Target, the Pseudomonas alginate biosynthesis protein AlgF: MYPRICKWAGLYLALGVSFGLACTAQAAPEIAQLYASKLPEGSAWVRVVNPSDNAVQVRVDQSTDFALSAQSVVASPFQVVDSRQPLHVTVNGREIKGLNVPKNAWVTLILDSNPANPPRLVVDPPVRGKDLRAELNIYNLSAGCETANIQLANGASVFNQLPFNGQAQRTINPVQATLIANCGKTTSLPFKLEPFKASDRYSLFLIGSSQSPRLIGLVDQTAP

Starting minibinder, 64 residues: QEEIPLEFEFDEDELEEALDLIYDNADQVIGSRFDGSDPDYNTYLYRVEVGGKYFLLRIRVKKQ

Predicted starting complex, target first:
């Protein structure tokens, strides 16, 4: 029988964060963070990703249309939506039903190659305040690649055991690096990661089949 | 390696803070993905490494 303890205390303990930590939202005191936090209540950020080579036209609520494909522009910018309303996403003129996103969340919707399947909803790591370091996110969207490993060309591990449709994040220093993805014995061509700018958030997508995986990347954008 | 399963229930207002805590204090967060939903809850899975231990966090978020 476990006592009823605060759900926050349980999470703190699992993460090794103990010893007198009150539930304090130490809001970052920078003016820029305060302005960023003034979105209307119930807002969320949503983007759409098409890992397929076949281009689709996508619209989120009243946005402009975005032509998305793995061969050109793989992802739309993040745009603000009202999470209290059903999310209206159209793909090639057809509305995807039943989409709802959590408030205050950053969400990546990953389109399936079969339009009968709903998109997968990934709740992304929260966008943090301004930081001198960069954030590197990766999504394993390589069909058949049940477990991906991402490493530096020198062999150092960057991400390991990343499942299909999984997402992972690291904070990195802005340095140039060459990355290689592995799906079992199959290795991607090297991907050259240019030095990051401070506070940038980068997304890497592992796409293609598990027999021909490839990395593509972009700097995350927000819609005006 | 065996994952220690943990389950937490949060309101939608609390999800961002919970994710901040996870990402700030974990050595690695792997395989964050949508596990499913029902009329009252969305459930998210986070595989988390902390101090060489692995946890599978089921985060149930009450819909509003």
């Amino acid at each position: 029988m476990y006592p009823r303890i605060c759900k926050w205390a349980g999470l703190y303990l699992a993460l090794g964060v103990s010893f007198g930590l009150a539930c304090t939202a130490q809001a970052a005191p920078e003016i820029a963070q305060l302005y960023a936090s003034k979105l209307p209540e119930g807002s969320a950020w949503v983007r759409v990703v098409n890992p397929s080579d076949n281009a689709v036209q996508v619209r989120v609520d009243q946005s402009t249309d975005f032509a998305l494909s793995a061969q050109s522009v793989v992802a739309s910018p993040f745009q603000v939506v009202d999470s209290r309303q059903p999310l209206h996403v159209t793909v090639n003129g057809r509305e995807i039903k039943g989409l709802n996103v959590p408030k205050n969340a950053w969400v990546t919707l990953i389109l399936d190659s079969n339009p009968a399947n709903p998109p997968r909803l990934v709740v992304d790591p929260p966008v943090r305040g301004k930081d001198l370091r960069a954030e590197l996110n990766i999504y394993n969207l390589s069909a058949g690649c049940e477990t991906a490993n991402i490493q530096l060309a020198n062999g150092a591990s960057v991400f390991n055991q990343l499942p299909f449709n999984g997402q992972a994040q690291r904070t990195i220093n802005p340095v140039q690096a060459t990355l290689i993805a592995n799906c079992g014995k199959t290795t991607s061509l090297p991907f050259k990661l240019e030095p990051f700018k401070a506070s940038d958030r980068y997304s890497l997508f592992l796409i293609g089949s598990s027999q021909s995986p490839r990395l593509i990347g972009l700097v995350d954008q927000t819609a005006p | 390696q065996e994952e220690i399963p943990l389950e937490f229930e949060f309101d939608e207002d609390e999800l961002e803070e919970a994710l901040d805590l996870i990402y700030d204090n974990a050595d690695q967060v792997i395989g964050s993905r949508f596990d499913g939903s029902d009329p009252d809850y969305n459930t998210y899975l986070y595989r988390v490494e902390v101090g060489g231990k692995y946890f599978l966090l089921r985060i149930r978020v009450k819909k509003q």

The site combined the target's N-terminal region, including a largely hydrophobic helix around Trp8 and Leu11, with strands at Leu121–Val123 and within Val158–Arg170, and nearby loops. All structures and outcomes here were computed rather than measured, and real binding may differ.

The starting design had no reliable placement on the target. Each mutant was built from, and compared with, the best design so far, called the incumbent.

## Mutant 1

Aspartate in place of Glu17, with glutamine in place of Gly31, ranked higher and became the incumbent. A defined pose emerged, with the binder's helical Asp17 against target Trp8. In the second strand, Gln31 hydrogen-bonded to the backbone of target Val123 and paired backbones with target Gln167. That may have anchored the strand, though neither substitution was tested alone.

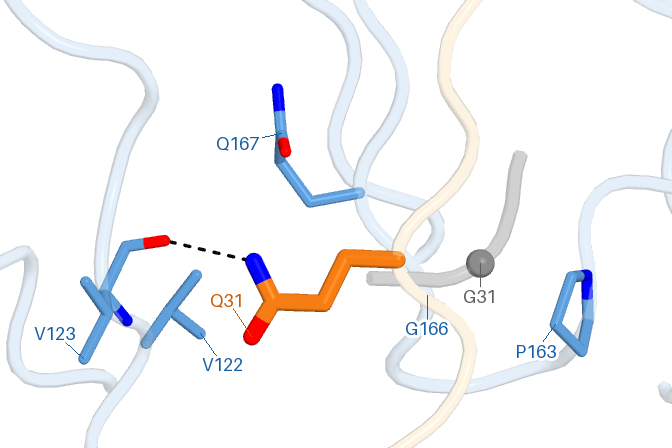
Glutamine (orange) in place of Gly31 (gray), with target residues including Val123 and Gln167 in blue. Dashes in these pictures mark polar contacts in a single prediction; the text follows the consensus of the predictions, so the two can differ.

## Mutant 2

Tyrosine in place of both Gln1 and Val29 ranked far worse and was dropped. Terminal Gln1 had made no steady contact, while second-strand Val29 had paired backbones with target Gln169. The pose became uncertain, perhaps because a bulky ring disturbed that pairing.

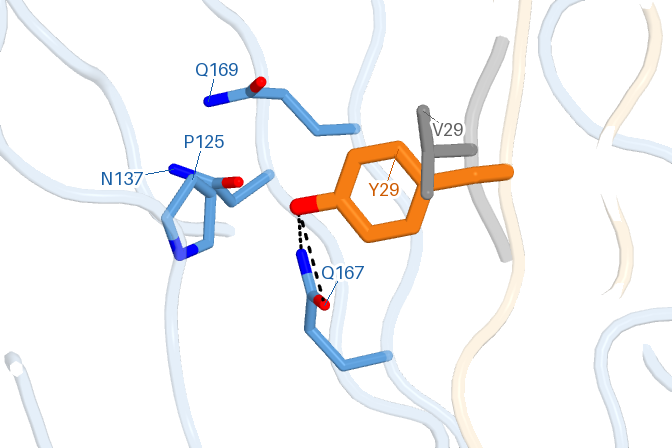
Tyrosine in place of Val29, near target Pro125, Gln167 and Gln169.

## Mutant 3

Tryptophan in place of Glu14, with tyrosine in place of Asp20, was predicted to be harmful and was discarded. On the binder's helix, Glu14 had formed a salt bridge with target Lys7 and touched Trp8, while Asp20 had rested on target Pro126. No reliable pose remained, possibly through lost charge or added bulk.

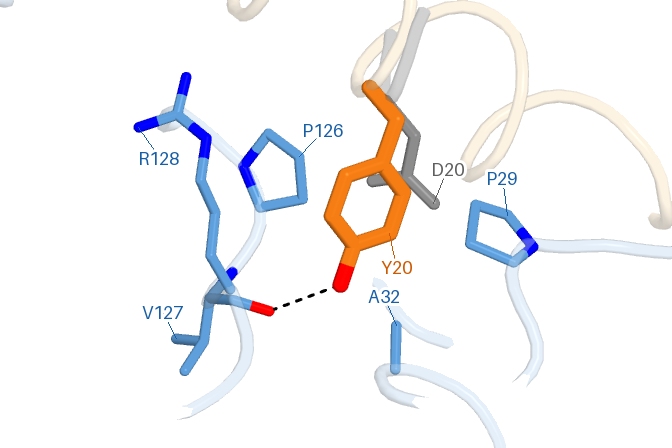
Tyrosine in place of Asp20, with target Pro126, Val127 and Arg128.

## Mutant 4

Glutamine in place of Glu9 ranked lower, so the incumbent stayed. This first-strand glutamate had formed a salt bridge with target Arg4, whereas glutamine only grazed target Lys7, and the binder shifted. Because the side chains are similar in size, the negative charge was probably what mattered.

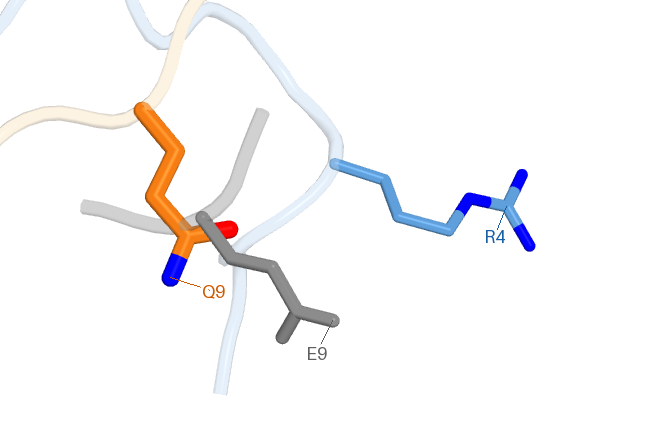
Glutamine in place of Glu9, beside target Arg4.

## Mutant 5

Aspartate in place of Glu16, with alanine in place of Glu49, was predicted to be helpful, and both were kept. Helical Glu16 had only brushed target Asn104, but the shorter aspartate packed against it and formed a hydrogen bond. Third-strand position 49 made no steady contact either way, leaving Asp16 the likelier, though unproven, contributor.

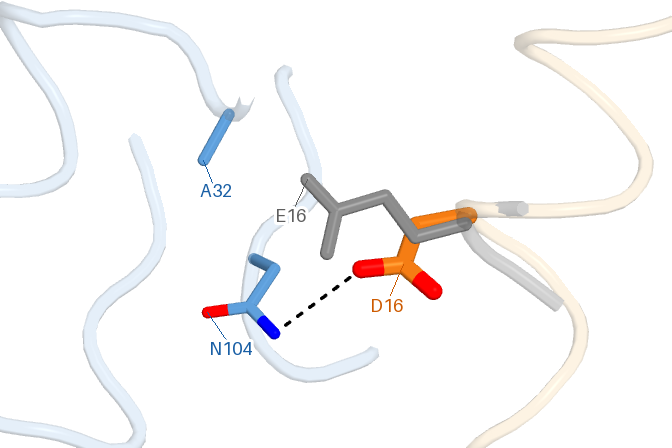
Aspartate in place of Glu16, with target Ala32 and Asn104.

## Mutant 6

Methionine in place of Ile30, with lysine in place of Val50, ranked about the same, and neither was adopted. Second-strand Ile30 had touched target Ala168, and methionine also reached Gln161, Leu162 and Pro163. Third-strand position 50 stayed against target Leu15. A charge beside that leucine may have offset the broader packing.

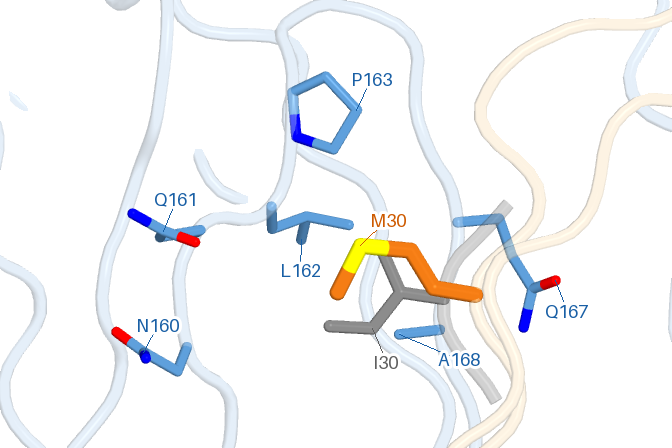
Methionine in place of Ile30, with target Gln161, Leu162, Pro163 and Ala168.

## Mutant 7

Leucine in place of Asp24 was predicted to be very harmful and was rejected. The helical aspartate had formed a salt bridge with target Arg128, which leucine cannot do. The binder lost its defined placement, suggesting that this charge pair was an important anchor.

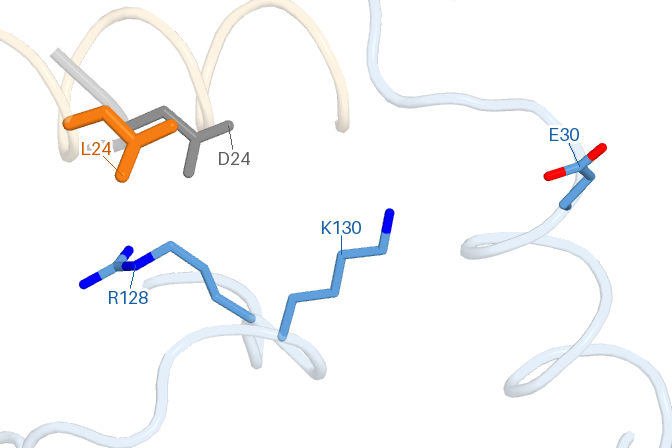
Leucine in place of Asp24, near target Glu30, Arg128 and Lys130.

## Mutant 8

Tyrosine in place of Pro5, with serine in place of Phe10, ranked far lower, leaving the incumbent unchanged. In the first strand, Pro5 had scarcely reached target Tyr2, but Phe10 had lain against target Lys7, Trp8 and Leu11. No dependable pose survived, plausibly because small, polar serine could not replace the ring's packing, although Tyr5 may have contributed.

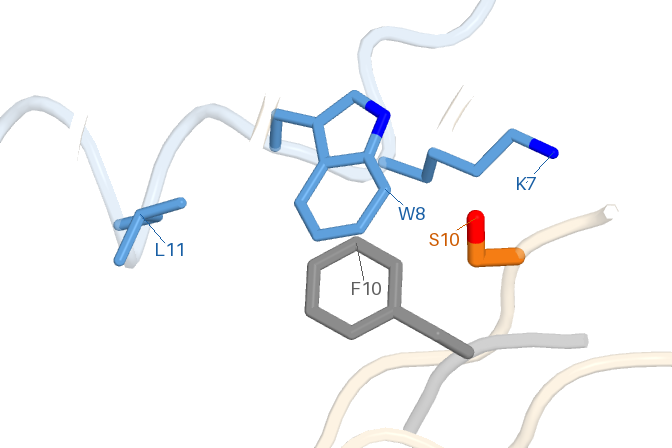
Serine in place of Phe10, with target Lys7, Trp8 and Leu11.

## Mutant 9

Glutamine in place of Gly36 ranked better and was carried forward. The loop glycine had made no steady contact, whereas glutamine hydrogen-bonded to the backbone of target Asn100. Elsewhere, binder Asp13 gained a salt bridge with target Lys103. The gains apparently outweighed losses that included binder Asp16's contacts with target Asn104.

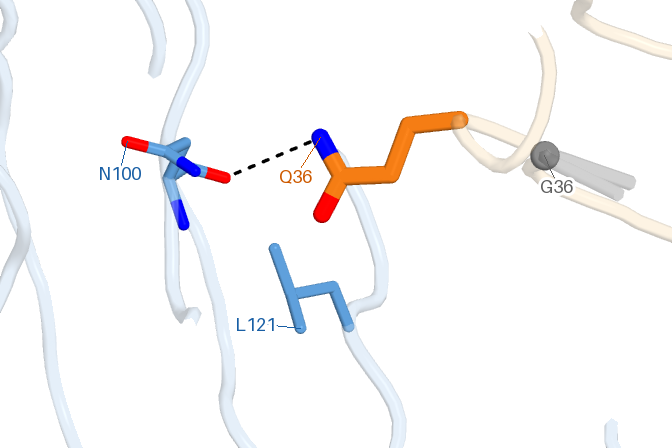
Glutamine in place of Gly36, near target Asn100 and Leu121.

## Mutant 10

Methionine in place of Val50, with valine in place of Phe55, was predicted to be harmless but was not kept. Position 50 still met target Leu15, while fourth-strand position 55 went from packing against target Ala14 to skimming it. This patch seemed tolerant of different side-chain sizes.

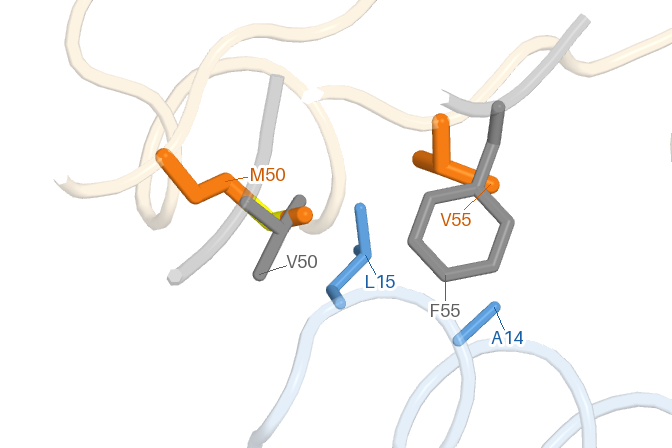
Methionine in place of Val50 and valine in place of Phe55, with target Ala14 and Leu15.

## Mutant 11

Alanine in place of Ile30, with tyrosine in place of Phe55, ranked roughly level with the incumbent, which stayed. Position 30 exchanged contact with target Pro163 for Phe159, and Tyr55 touched target Ala14 more lightly than phenylalanine had. A large side chain at position 30 therefore appeared dispensable.

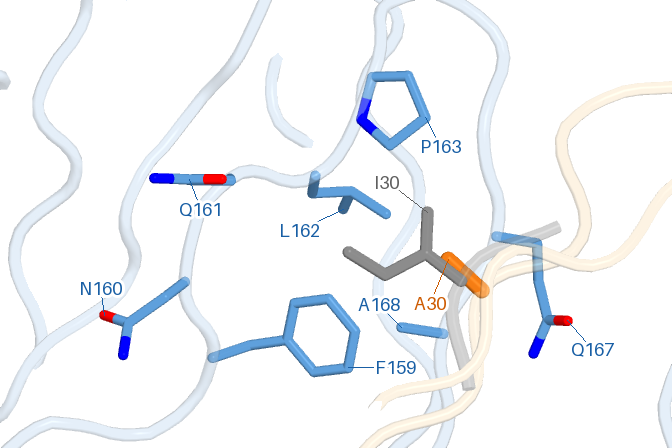
Alanine in place of Ile30, with target Phe159, Pro163 and Ala168.

## Mutant 12

Leucine in place of Phe8, with methionine in place of Ile30, ranked higher and became the incumbent. First-strand Leu8 kept the contacts with target Lys7 and Leu11 but not Gly10. Where Ile30 had touched target Pro163, methionine added Gln161, Leu162 and Ala168. Similar packing had brought no gain in mutant 6, so the accompanying substitutions or the intervening Gln36 may explain the difference.

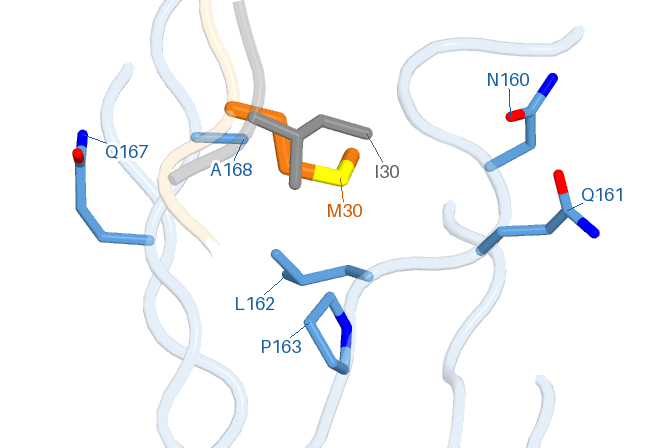
Methionine in place of Ile30, beside target Gln161, Leu162, Pro163 and Ala168.

## Mutant 13

Arginine in place of Gln36, with lysine in place of Arg58, ranked worse and was set aside. Arg36 lost glutamine's hydrogen bond to the target Asn100 backbone, merely grazing Asn100 and Leu121. Fourth-strand Lys58 lost arginine's packing against target Tyr2. Either loss could have been responsible.

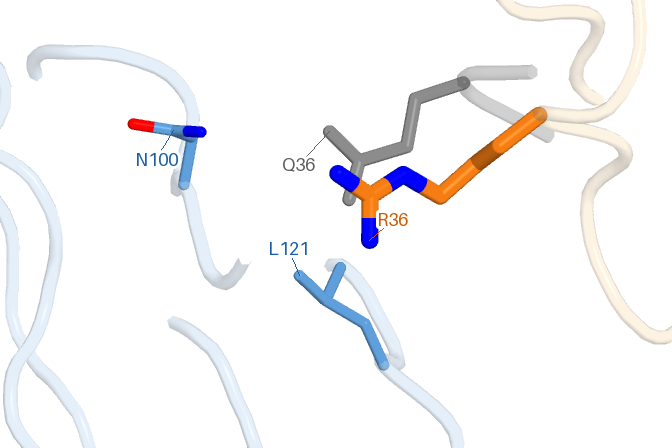
Arginine in place of Gln36, with target Asn100 and Leu121.

## Mutant 14

Alanine in place of Leu21 was predicted to be harmful, so leucine stayed. From the binder's helix, it had spanned target Leu11, Tyr12 and Leu15, while alanine reached only Tyr12. A methyl group was probably too small to cover this hydrophobic face.

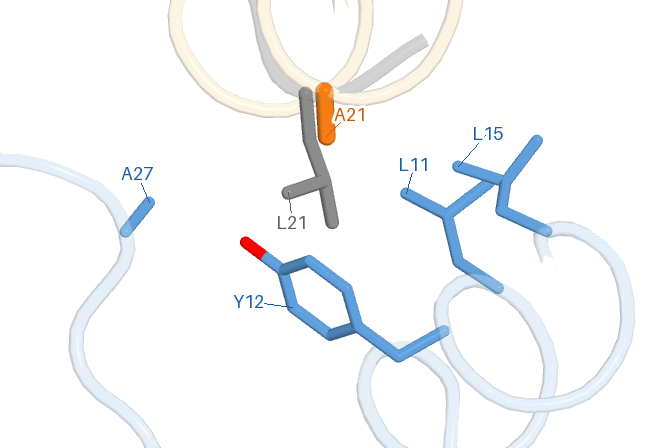
Alanine in place of Leu21, facing target Leu11, Tyr12 and Leu15.

## Mutant 15

Tyrosine in place of Gln31, with methionine in place of Leu56, ranked lower and was not retained. Tyr31 kept the backbone pairing with target Gln167 and added packing on Val122, Val123 and Gln167, but its other hydrogen bond moved from the backbone of target Val123 to that of Leu121. Fourth-strand position 56 lost a faint contact with target Tyr2. These contacts did not clearly explain the decline.

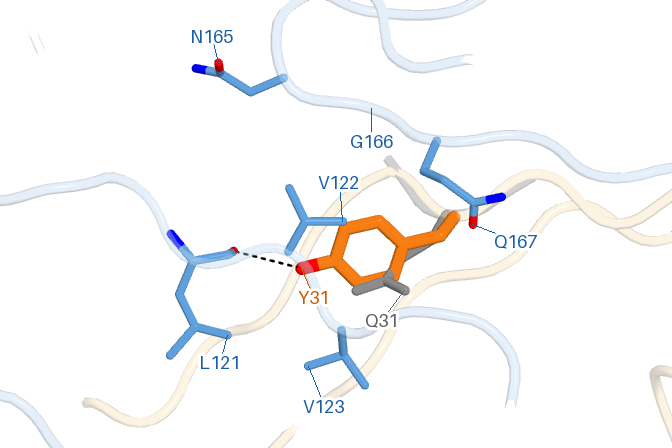
Tyrosine in place of Gln31, with target Leu121, Val122, Val123 and Gln167.

## The resulting design

Mutant 12 was the best overall, with this sequence: QEEIPLELEFDEDELDDALDLIYDNADQVMQSRFDQSDPDYNTYLYRVAVGGKYFLLRIRVKKQ

It ranked far better than the start and had a confidently predicted interface. Its substituted residues were Leu8, Asp16, Asp17, Met30, Gln31, Gln36 and Ala49.

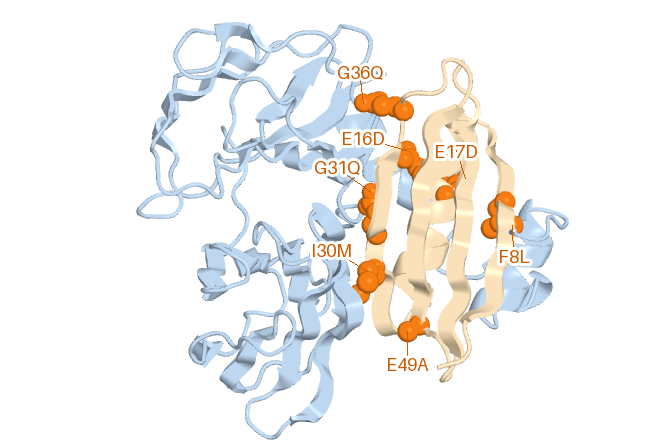
The final complex, with the target pale blue, the binder pale orange and side chains that differ from the start as orange spheres.

## What the target wanted

The predictions favored acidic binder residues opposite the target's basic ones: Asp24 at Arg128, Glu9 at Arg4 and, less certainly, Glu14 at Lys7. Against the target's N-terminal helix, they favored substantial hydrophobic side chains at binder position 21 and probably 10.

In the preferred pose, binder positions 29 and 31 paired backbones with target Gln169 and Gln167, while glutamines at binder positions 31 and 36 reached the target backbone at Val123 and Asn100. Binder positions 30, 50 and 55 appeared more permissive.

The predictions argued against neutralizing binder Glu9 or Asp24 and against shrinking Leu21. On the weaker evidence of paired substitutions, they also disfavored serine at binder position 10, arginine at 36, and bulky aromatics at 14, 20, 29 and 31.